The starting design is a 76-residue minibinder that sits on an SCP domain-containing protein from Papaver atlanticum, pairing one of its strands with a target strand and laying a helix along the neighbouring loop. All structures and outcomes described here come from computation, not from measurements of affinity.

Target sequence: MNFIVFLTLALLIHVCQAQTPEDFLAPHNAARAEVNVAPLVWNETVATYARNYANQLTGDCTLVPSGGPYSENLALGSGALSTSDVEQLWLGQKSNYDYQSNSCQGGAENCVQYINVVCRNSLYLGCAIATCNNGNTIVACNYYPPCVVGERPY

Starting binder sequence: SLEEVVEKLREAIAKAPARAITYFDVQPNPNGIQILLGGMRARGDDEESEEEREEYEEFRRELREAFRELLRELQQ

Predicted structure:
């Protein structure tokens, strides 16, 4: 049963691989609404940055931070990686975040993707998906203004 | 071994400059792997010295190499 359920889920993910700004915005803004942070707005300059960088990474299919002026979430998956999978992985870090102390269980790195999604300082979102030569998928999302280390995301 | 390569990747990430907070997770399964990485900016990082930029580029280079080793190991 679990194997059949996993195969069915994989087929549904494959069928739902439309990649529009709303595919990224909706889960970001749902998570932001849960913590009363204003929704992100899609920005083509930020999206172009994300697309160009994701395309640069497809050569050797490695994840390395771009070092640019944005907050940044990256993901790599073997084969097809849906936007809903990526958002669930990034938002899963919420369980590590302690709002009262503004601290992260196990170290700040265990909350970075979640904090980037919900950070109130960020107004704009731009994301892209790229396919590596080996069939792996890279997803990049960039946020502007960037989230600042140590400040409360909300 | 896979364990050795994952540990090298963790060591490379641990060398991130204070301005870059990076996280990764490797989840191998029958259908593939999922690896995550994210970053933020440090407060007061308006102008970057050449030394700080060179330190960051060396971090990126080392991380890329550790990542390449991981991907080679996963393809065996």
């Amino acid at each position: 049963m679990n194997f059949i359920v996993f195969l069915t889920l994989a087929l549904l993910i494959h069928v739902c691989q439309a990649q529009t700004p709303e595919d990224f915005l909706a889960p970001h803004n749902a998570a932001r609404a849960e913590v009363n942070v204003a929704p992100l707005v899609w920005n083509e300059t930020v999206a172009t940055y994300a697309r160009n960088y994701a395309n640069q990474l497809t050569g050797d299919c490695t994840l390395v931070p771009s070092g640019g002026p944005y907050s940044e979430n990256l993901a790599l998956g073997s084969g097809a990686l849906s936007t809903s999978d990526v958002e669930q992985l990034w938002l899963g870090q919420k369980s590590n975040y302690d709002y009262q102390s503004n601290s992260c269980q196990g170290g700040a790195e265990n909350c970075v993707q979640y904090i980037n999604v919900v950070c109130r300082n960020s107004l704009y979102l731009g994301c892209a998906i790229a396919t590596c030569n080996n069939g792996n998928t890279i997803v990049a999302c960039n946020y502007y203004p960037p989230c600042v280390v140590g400040e409360r995301p909300y | 071994s896979l364990e050795e390569v994952v540990e090298k990747l963790r060591e490379a990430i641990a060398k991130a400059p204070a301005r870059a907070i990076t996280y990764f997770d490797v989840q191998p399964n029958p259908n593939g792997i999922q690896i995550l990485l994210g970053g933020m900016r440090a407060r007061g990082d308006d102008e970057e010295s050449e030394e700080e930029r060179e330190e960051y580029e060396e971090f990126r280079r080392e991380l890329r190499e550790a990542f390449r080793e991981l991907l080679r190991e996963l393809q065996q």

The binder's second strand makes backbone hydrogen bonds from Ile35, Leu37 and Gly39 to target Leu76, Leu74 and Glu72, and its Met40 lies among target Val112, Ile115, Cys147 and Val149. Its second helix follows the target loop from Asp60 to Gly67, presenting both arginines and hydrophobic side chains. Each mutant carries swaps in the binder and is made from the running best, initially this design.

The first mutant combines Ile35Val and Leu37Gln, at strand positions that share target Leu63 and also reach Leu76, Leu74 and Pro65. It is predicted to be neutral and is not kept. Both backbone pairings survive; packing on target Leu76 and Leu74 goes, while the Gln37 backbone bonds to target Gln113. The pairing seems to tolerate some side-chain variation.

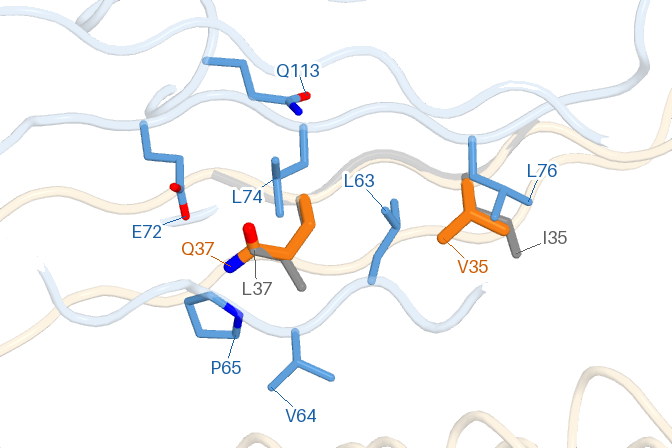
Leu37Gln and Ile35Val near target Leu63, Leu74 and Leu76, with old side chains gray, new ones orange and target residues blue. Each close-up shows one of several predicted models, with close polar atoms joined by dashes; the text counts only contacts that most of the models share.

Ile21Trp, Gly38Leu and Leu71Val replace an isoleucine against target Ala108, Glu109, Val112 and Val149, a glycine grazing the target strand, and a leucine on target Cys61. The result is a predicted loss. The binder shifts, Leu38 bonds to the target Leu74 backbone, and binder Ile35 loses its pairing. Bulk at position 38 may push the strand out of register, though Trp21 and Val71 also shed contacts.

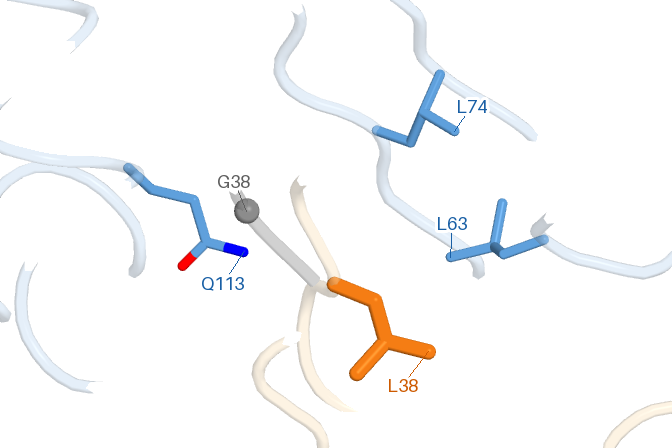
Gly38Leu near target Leu63, Leu74 and Gln113, with the old binder laid onto the new pose.

Ile33Leu, Arg43Met and Arg64Met alter a residue bonded to target Ser78 and the arginines salt-bridged to target Glu151 and Asp60. This mutant is inferior by the score. Leu33 keeps its backbone bonds, but the methionines merely rest on target Val148 and Val64. Losing the charge pairs is a plausible cause.

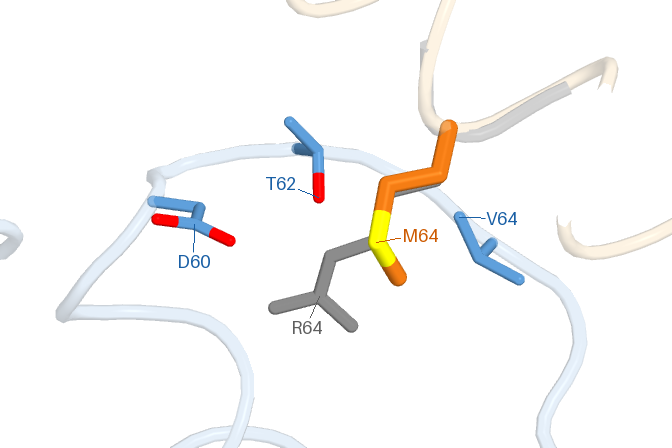
Arg64Met beside target Asp60, Thr62 and Val64.

Arg41Met and Ala42Gly fall in a binder loop, where the arginine bonds to target Gly68, Cys147 and Val149 and the alanine makes little contact. The pair is predicted to be harmless but is not adopted. Met41 leans on target Cys147 and Val149, and Gly42 bonds to the target Tyr70 backbone, perhaps offsetting what is lost.

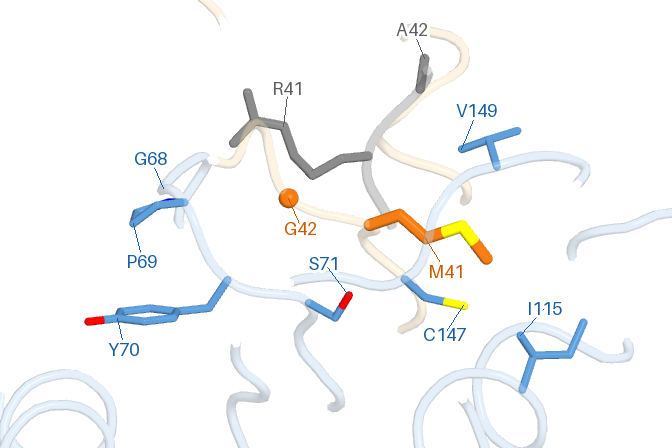
Arg41Met and Ala42Gly near target Tyr70, Cys147 and Val149.

Arg60Glu and Arg68Tyr change the second helix, where Arg60 hydrogen-bonds to target Tyr53 and the Pro65 backbone, and Arg68 pairs with target Asp60. A large predicted loss follows. The binder can no longer be placed reliably, so no new contacts can be read; a less positive helix may be ill suited to the region around target Asp60.

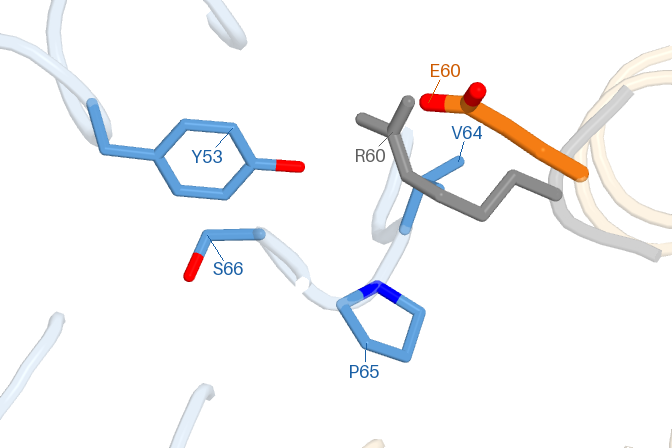
Arg60Glu with target Tyr53, Val64 and Pro65.

Gly39Phe, Tyr56Asn and Phe67Ser affect the glycine paired with target Glu72, a ring on target Gly67, and a ring on target Thr62, Leu63 and Leu76. Together they are predicted to be strongly deleterious. Again no dependable pose emerges. Crowding by Phe39 or the loss of aromatic packing could be responsible.

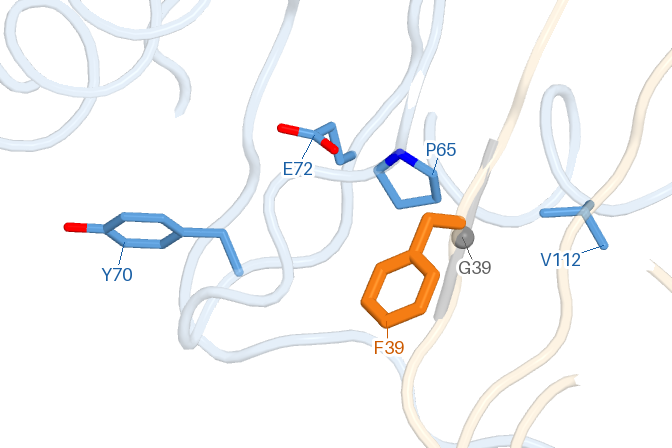
Gly39Phe with target Pro65, Tyr70, Glu72 and Val112.

Ile21Ser, Arg60Met and Leu63Met exchange the isoleucine beside target Val112, the arginine bonded to target Tyr53, and a binder leucine that only brushes the target loop. The combination is predicted to be harmful. Met63 gains packing on target Pro65, but Ser21 hardly reaches the target, and Met60 touches target Val64 without the arginine's hydrogen bonds. Those losses probably outweigh the new packing.

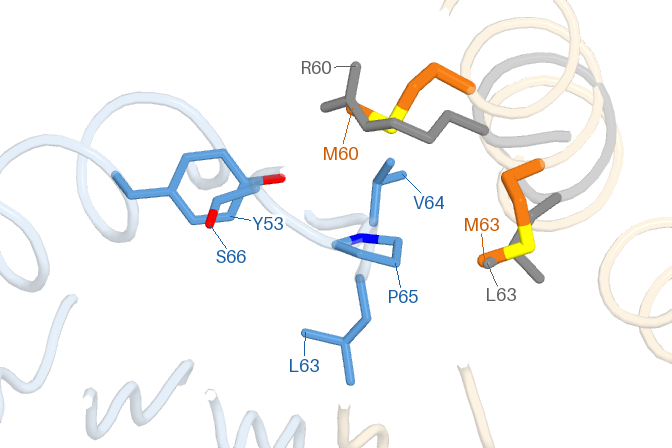
Arg60Met and Leu63Met near target Tyr53, Val64 and Pro65.

Gly39Lys and Arg43His replace the glycine whose backbone bonds to target Glu72 and Asn116 and the arginine paired with target Glu151. Superior by the score, this mutant becomes the running best. Lys39 retains the backbone bonds, lies along target Pro65 and Glu72, and hydrogen-bonds to the backbone of target Ser66 and Gly68. His43 gives up the salt bridge, so the flexible lysine, whose amine suits exposed carbonyls, is the likelier contributor, although it is not tested alone.

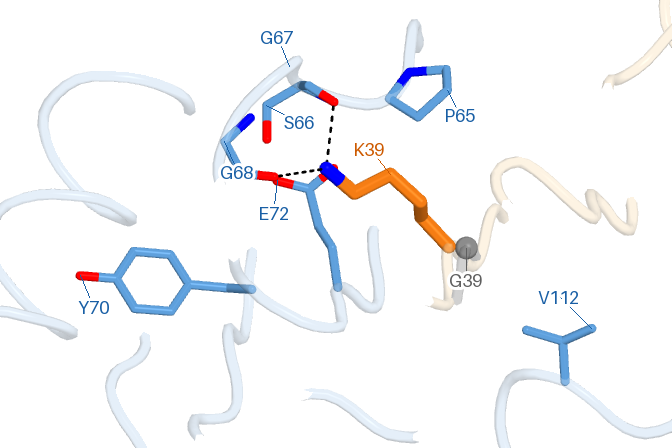
Gly39Lys among target Pro65, Ser66, Gly68 and Glu72.

Leu63Phe and Phe67Met involve the binder's loosely engaged leucine and its ring on target Thr62 and Leu63. They yield a predicted gain, and both are carried forward. Phe63 covers target Val64 and Pro65, while Met67 touches only lightly. The ring may be better placed one helical turn earlier, but contacts also change elsewhere, with binder Asn31 and Gly32 bonding to target Asp85 and Ser78.

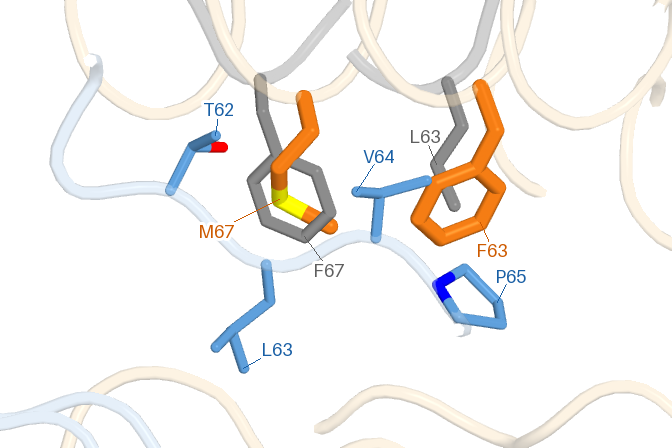
Leu63Phe and Phe67Met along target Thr62, Leu63, Val64 and Pro65.

Ile21Gln and Phe63Tyr modify residues that both now rest on target Pro65. The mutant is inferior by the score. Gln21 meets target Val149, and Tyr63 keeps the phenylalanine's partners. These local contacts do not explain the result, though binder Asn31 loses its bond to target Asp85.

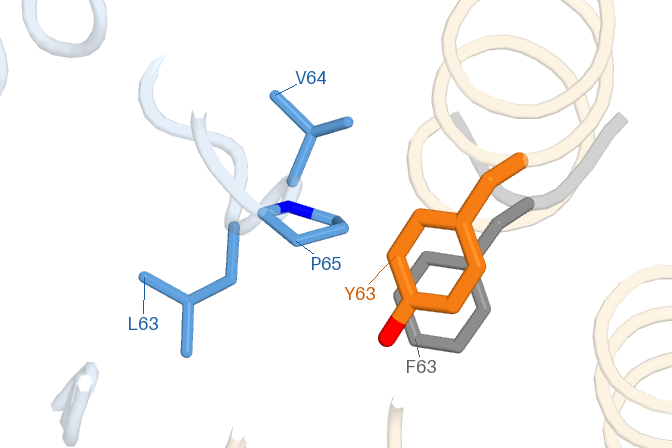
Phe63Tyr beside target Leu63, Val64 and Pro65.

Ile13Arg, Tyr56Phe and Leu71Gln change a residue without lasting target contact, a tyrosine at target Ser66 and Gly67, and a leucine on target Thr62 and Leu76. The set is predicted to be helpful and joins the running best. Arg13 stays unengaged, Phe56 lies on target Ser66 and Gly67, and Gln71 keeps the leucine's packing while bonding to the backbone of target Cys61 and Leu63. An amide satisfying exposed backbone is an attractive explanation, but no swap is isolated.

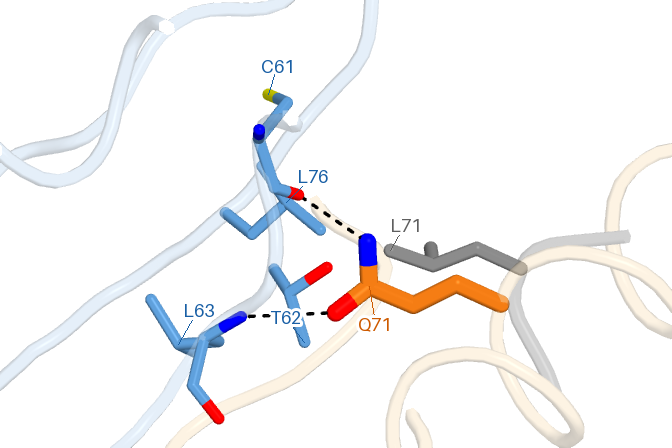
Leu71Gln with target Cys61, Thr62, Leu63 and Leu76.

Phe56Ala, alone, replaces the ring over target Ser66 and Gly67. The predicted loss is large. Ala56 has no lasting contact, and binder Arg60 loses its bond to target Tyr53. Glycine leaves the target backbone exposed, and a broad, flat side chain presumably covers it where a methyl group cannot.

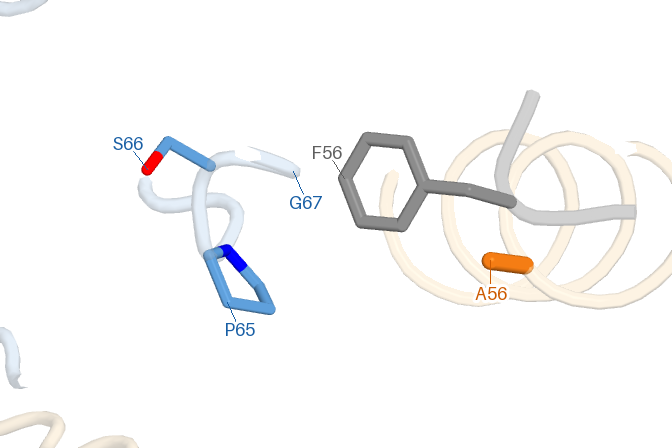
Phe56Ala by target Pro65, Ser66 and Gly67.

Met40Arg exchanges the side chain nestled among target Val112, Ile115, Cys147, Val148 and Val149. It is predicted to be very harmful. Arg40 leaves this pocket for target Pro69, and the binder loop at Gly32 and Ile33 loses contacts too. The nonpolar pocket probably cannot compensate for burying a charge.

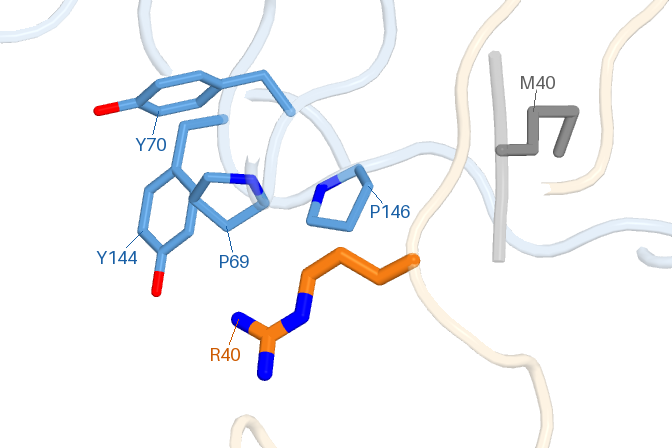
Met40Arg near target Pro69, Tyr70 and Pro146, with the old binder laid onto the new pose.

Gln34Lys and His43Arg concern a residue paired with the target Leu76 backbone and another skimming target Val148. They are predicted to be neutral, and the running best stands. Lys34 keeps the pairing, and Arg43 does not recover its original salt bridge, suggesting that neither side chain matters much here.

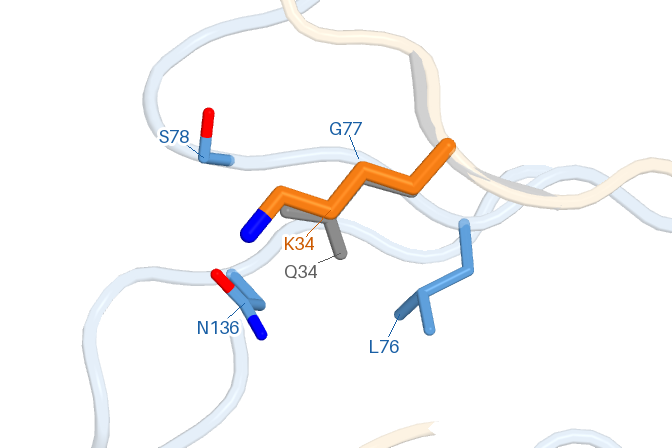
Gln34Lys near target Leu76, Gly77 and Ser78.

Arg60Asn and Arg68Glu revisit the arginine bonded to target Tyr53 and one now only loosely near target Asp60. This mutant is far inferior by the score. Asn60 still bonds to the target Pro65 backbone but no longer to Tyr53, and Glu68 brings negative charge close to target Asp60. Shorter reach and repulsion may both contribute.

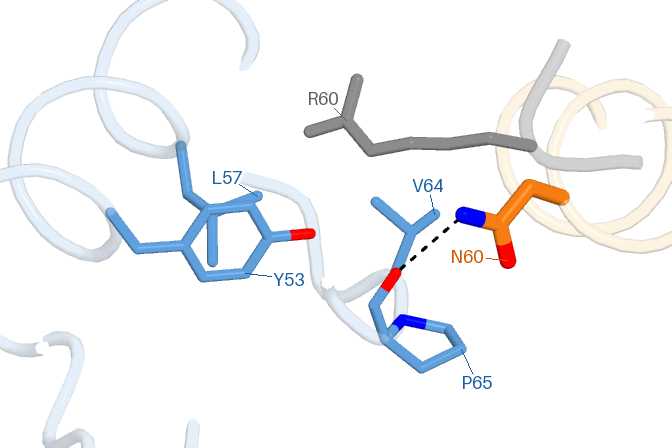
Arg60Asn with target Tyr53, Val64 and Pro65.

Asp25Thr alters a first-strand residue in glancing contact with target Glu109 and Asn110. The swap is predicted to be beneficial and is retained. Thr25 packs against target Glu109, likely because a neutral side chain can approach a carboxylate that repels aspartate.

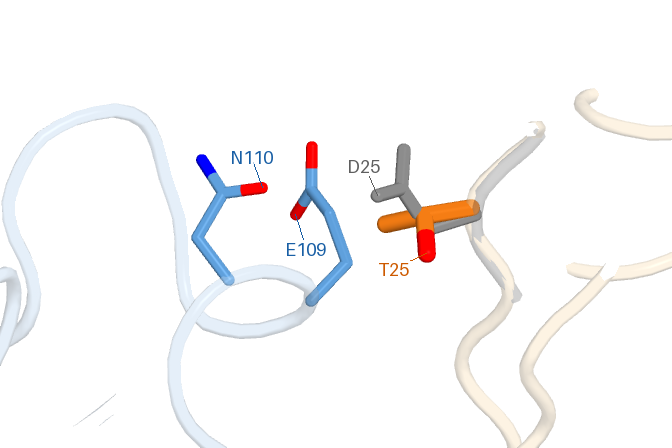
Asp25Thr beside target Glu109 and Asn110.

Phe24Val, Met40Arg and Ala42Lys replace the pocket methionine and residues that just graze target Glu109, Val148 and Val149. The outcome is a large predicted loss. Val24 and Lys42 remain peripheral, while Arg40 this time stays against target Val112, Cys147 and Val149 but loses Ile115 and Val148. Given its effect alone, the arginine is the probable cause.

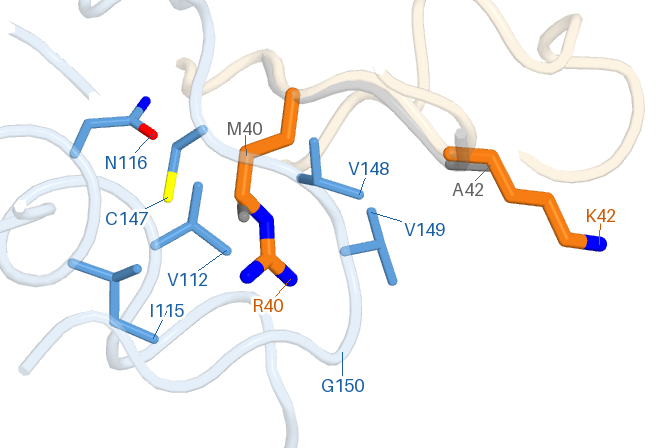
Met40Arg and Ala42Lys near target Val112, Ile115, Cys147 and Val149.

Asp45Pro changes a binder loop residue with no persistent target contact. It is predicted to be harmless and is not carried forward. Pro45 is equally unengaged, which may explain the indifference.

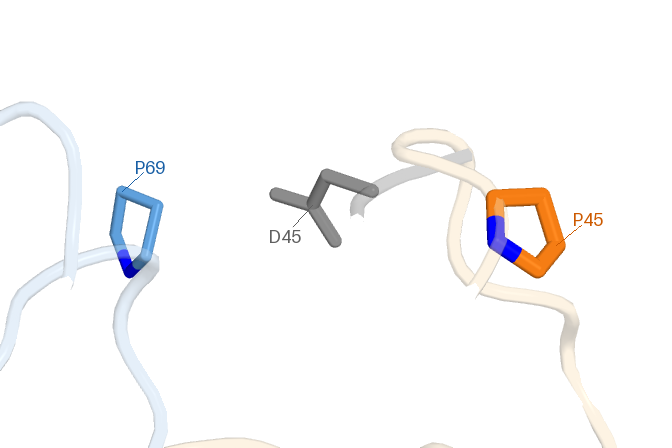
Asp45Pro with target Pro69.

The overall best design carries Ile13Arg, Asp25Thr, Gly39Lys, Arg43His, Tyr56Phe, Leu63Phe, Phe67Met and Leu71Gln. It is far superior to the start by the score, and its interface is predicted with confidence.

Final binder sequence: SLEEVVEKLREARAKAPARAITYFTVQPNPNGIQILLGKMRAHGDDEESEEEREEFEEFRREFREAMRELQRELQQ

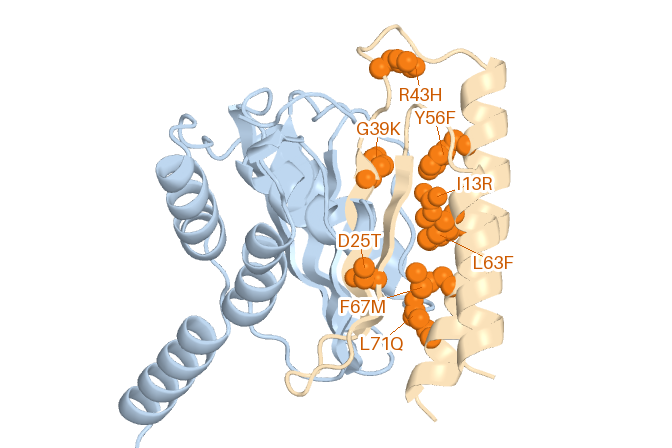
The final complex, with the target pale blue, the binder pale orange and side chains that differ from the start as orange spheres.

For this target, the predictions favor a binder strand paired in register with target Glu72 to Leu76, followed by a nonpolar side chain, methionine at position 40, in the pocket by target Val112 and Ile115. Along the target loop they favor aromatic rings at binder positions 56 and 63, and long polar side chains that reach exposed backbone: Lys39, Arg60 and Gln71. Binder Arg64 complements target Asp60, and a neutral threonine at position 25 suits target Glu109. Single swaps support the preferences at 25, 40 and 56; the others are inferred from combined swaps and contacts. Binder positions 34, 43 and 45 appear tolerant. The predictions argue against arginine at 40, a small residue at 56 and acidic side chains facing target Asp60 or Glu109 and, more tentatively, against bulk at 38 or giving up Arg60.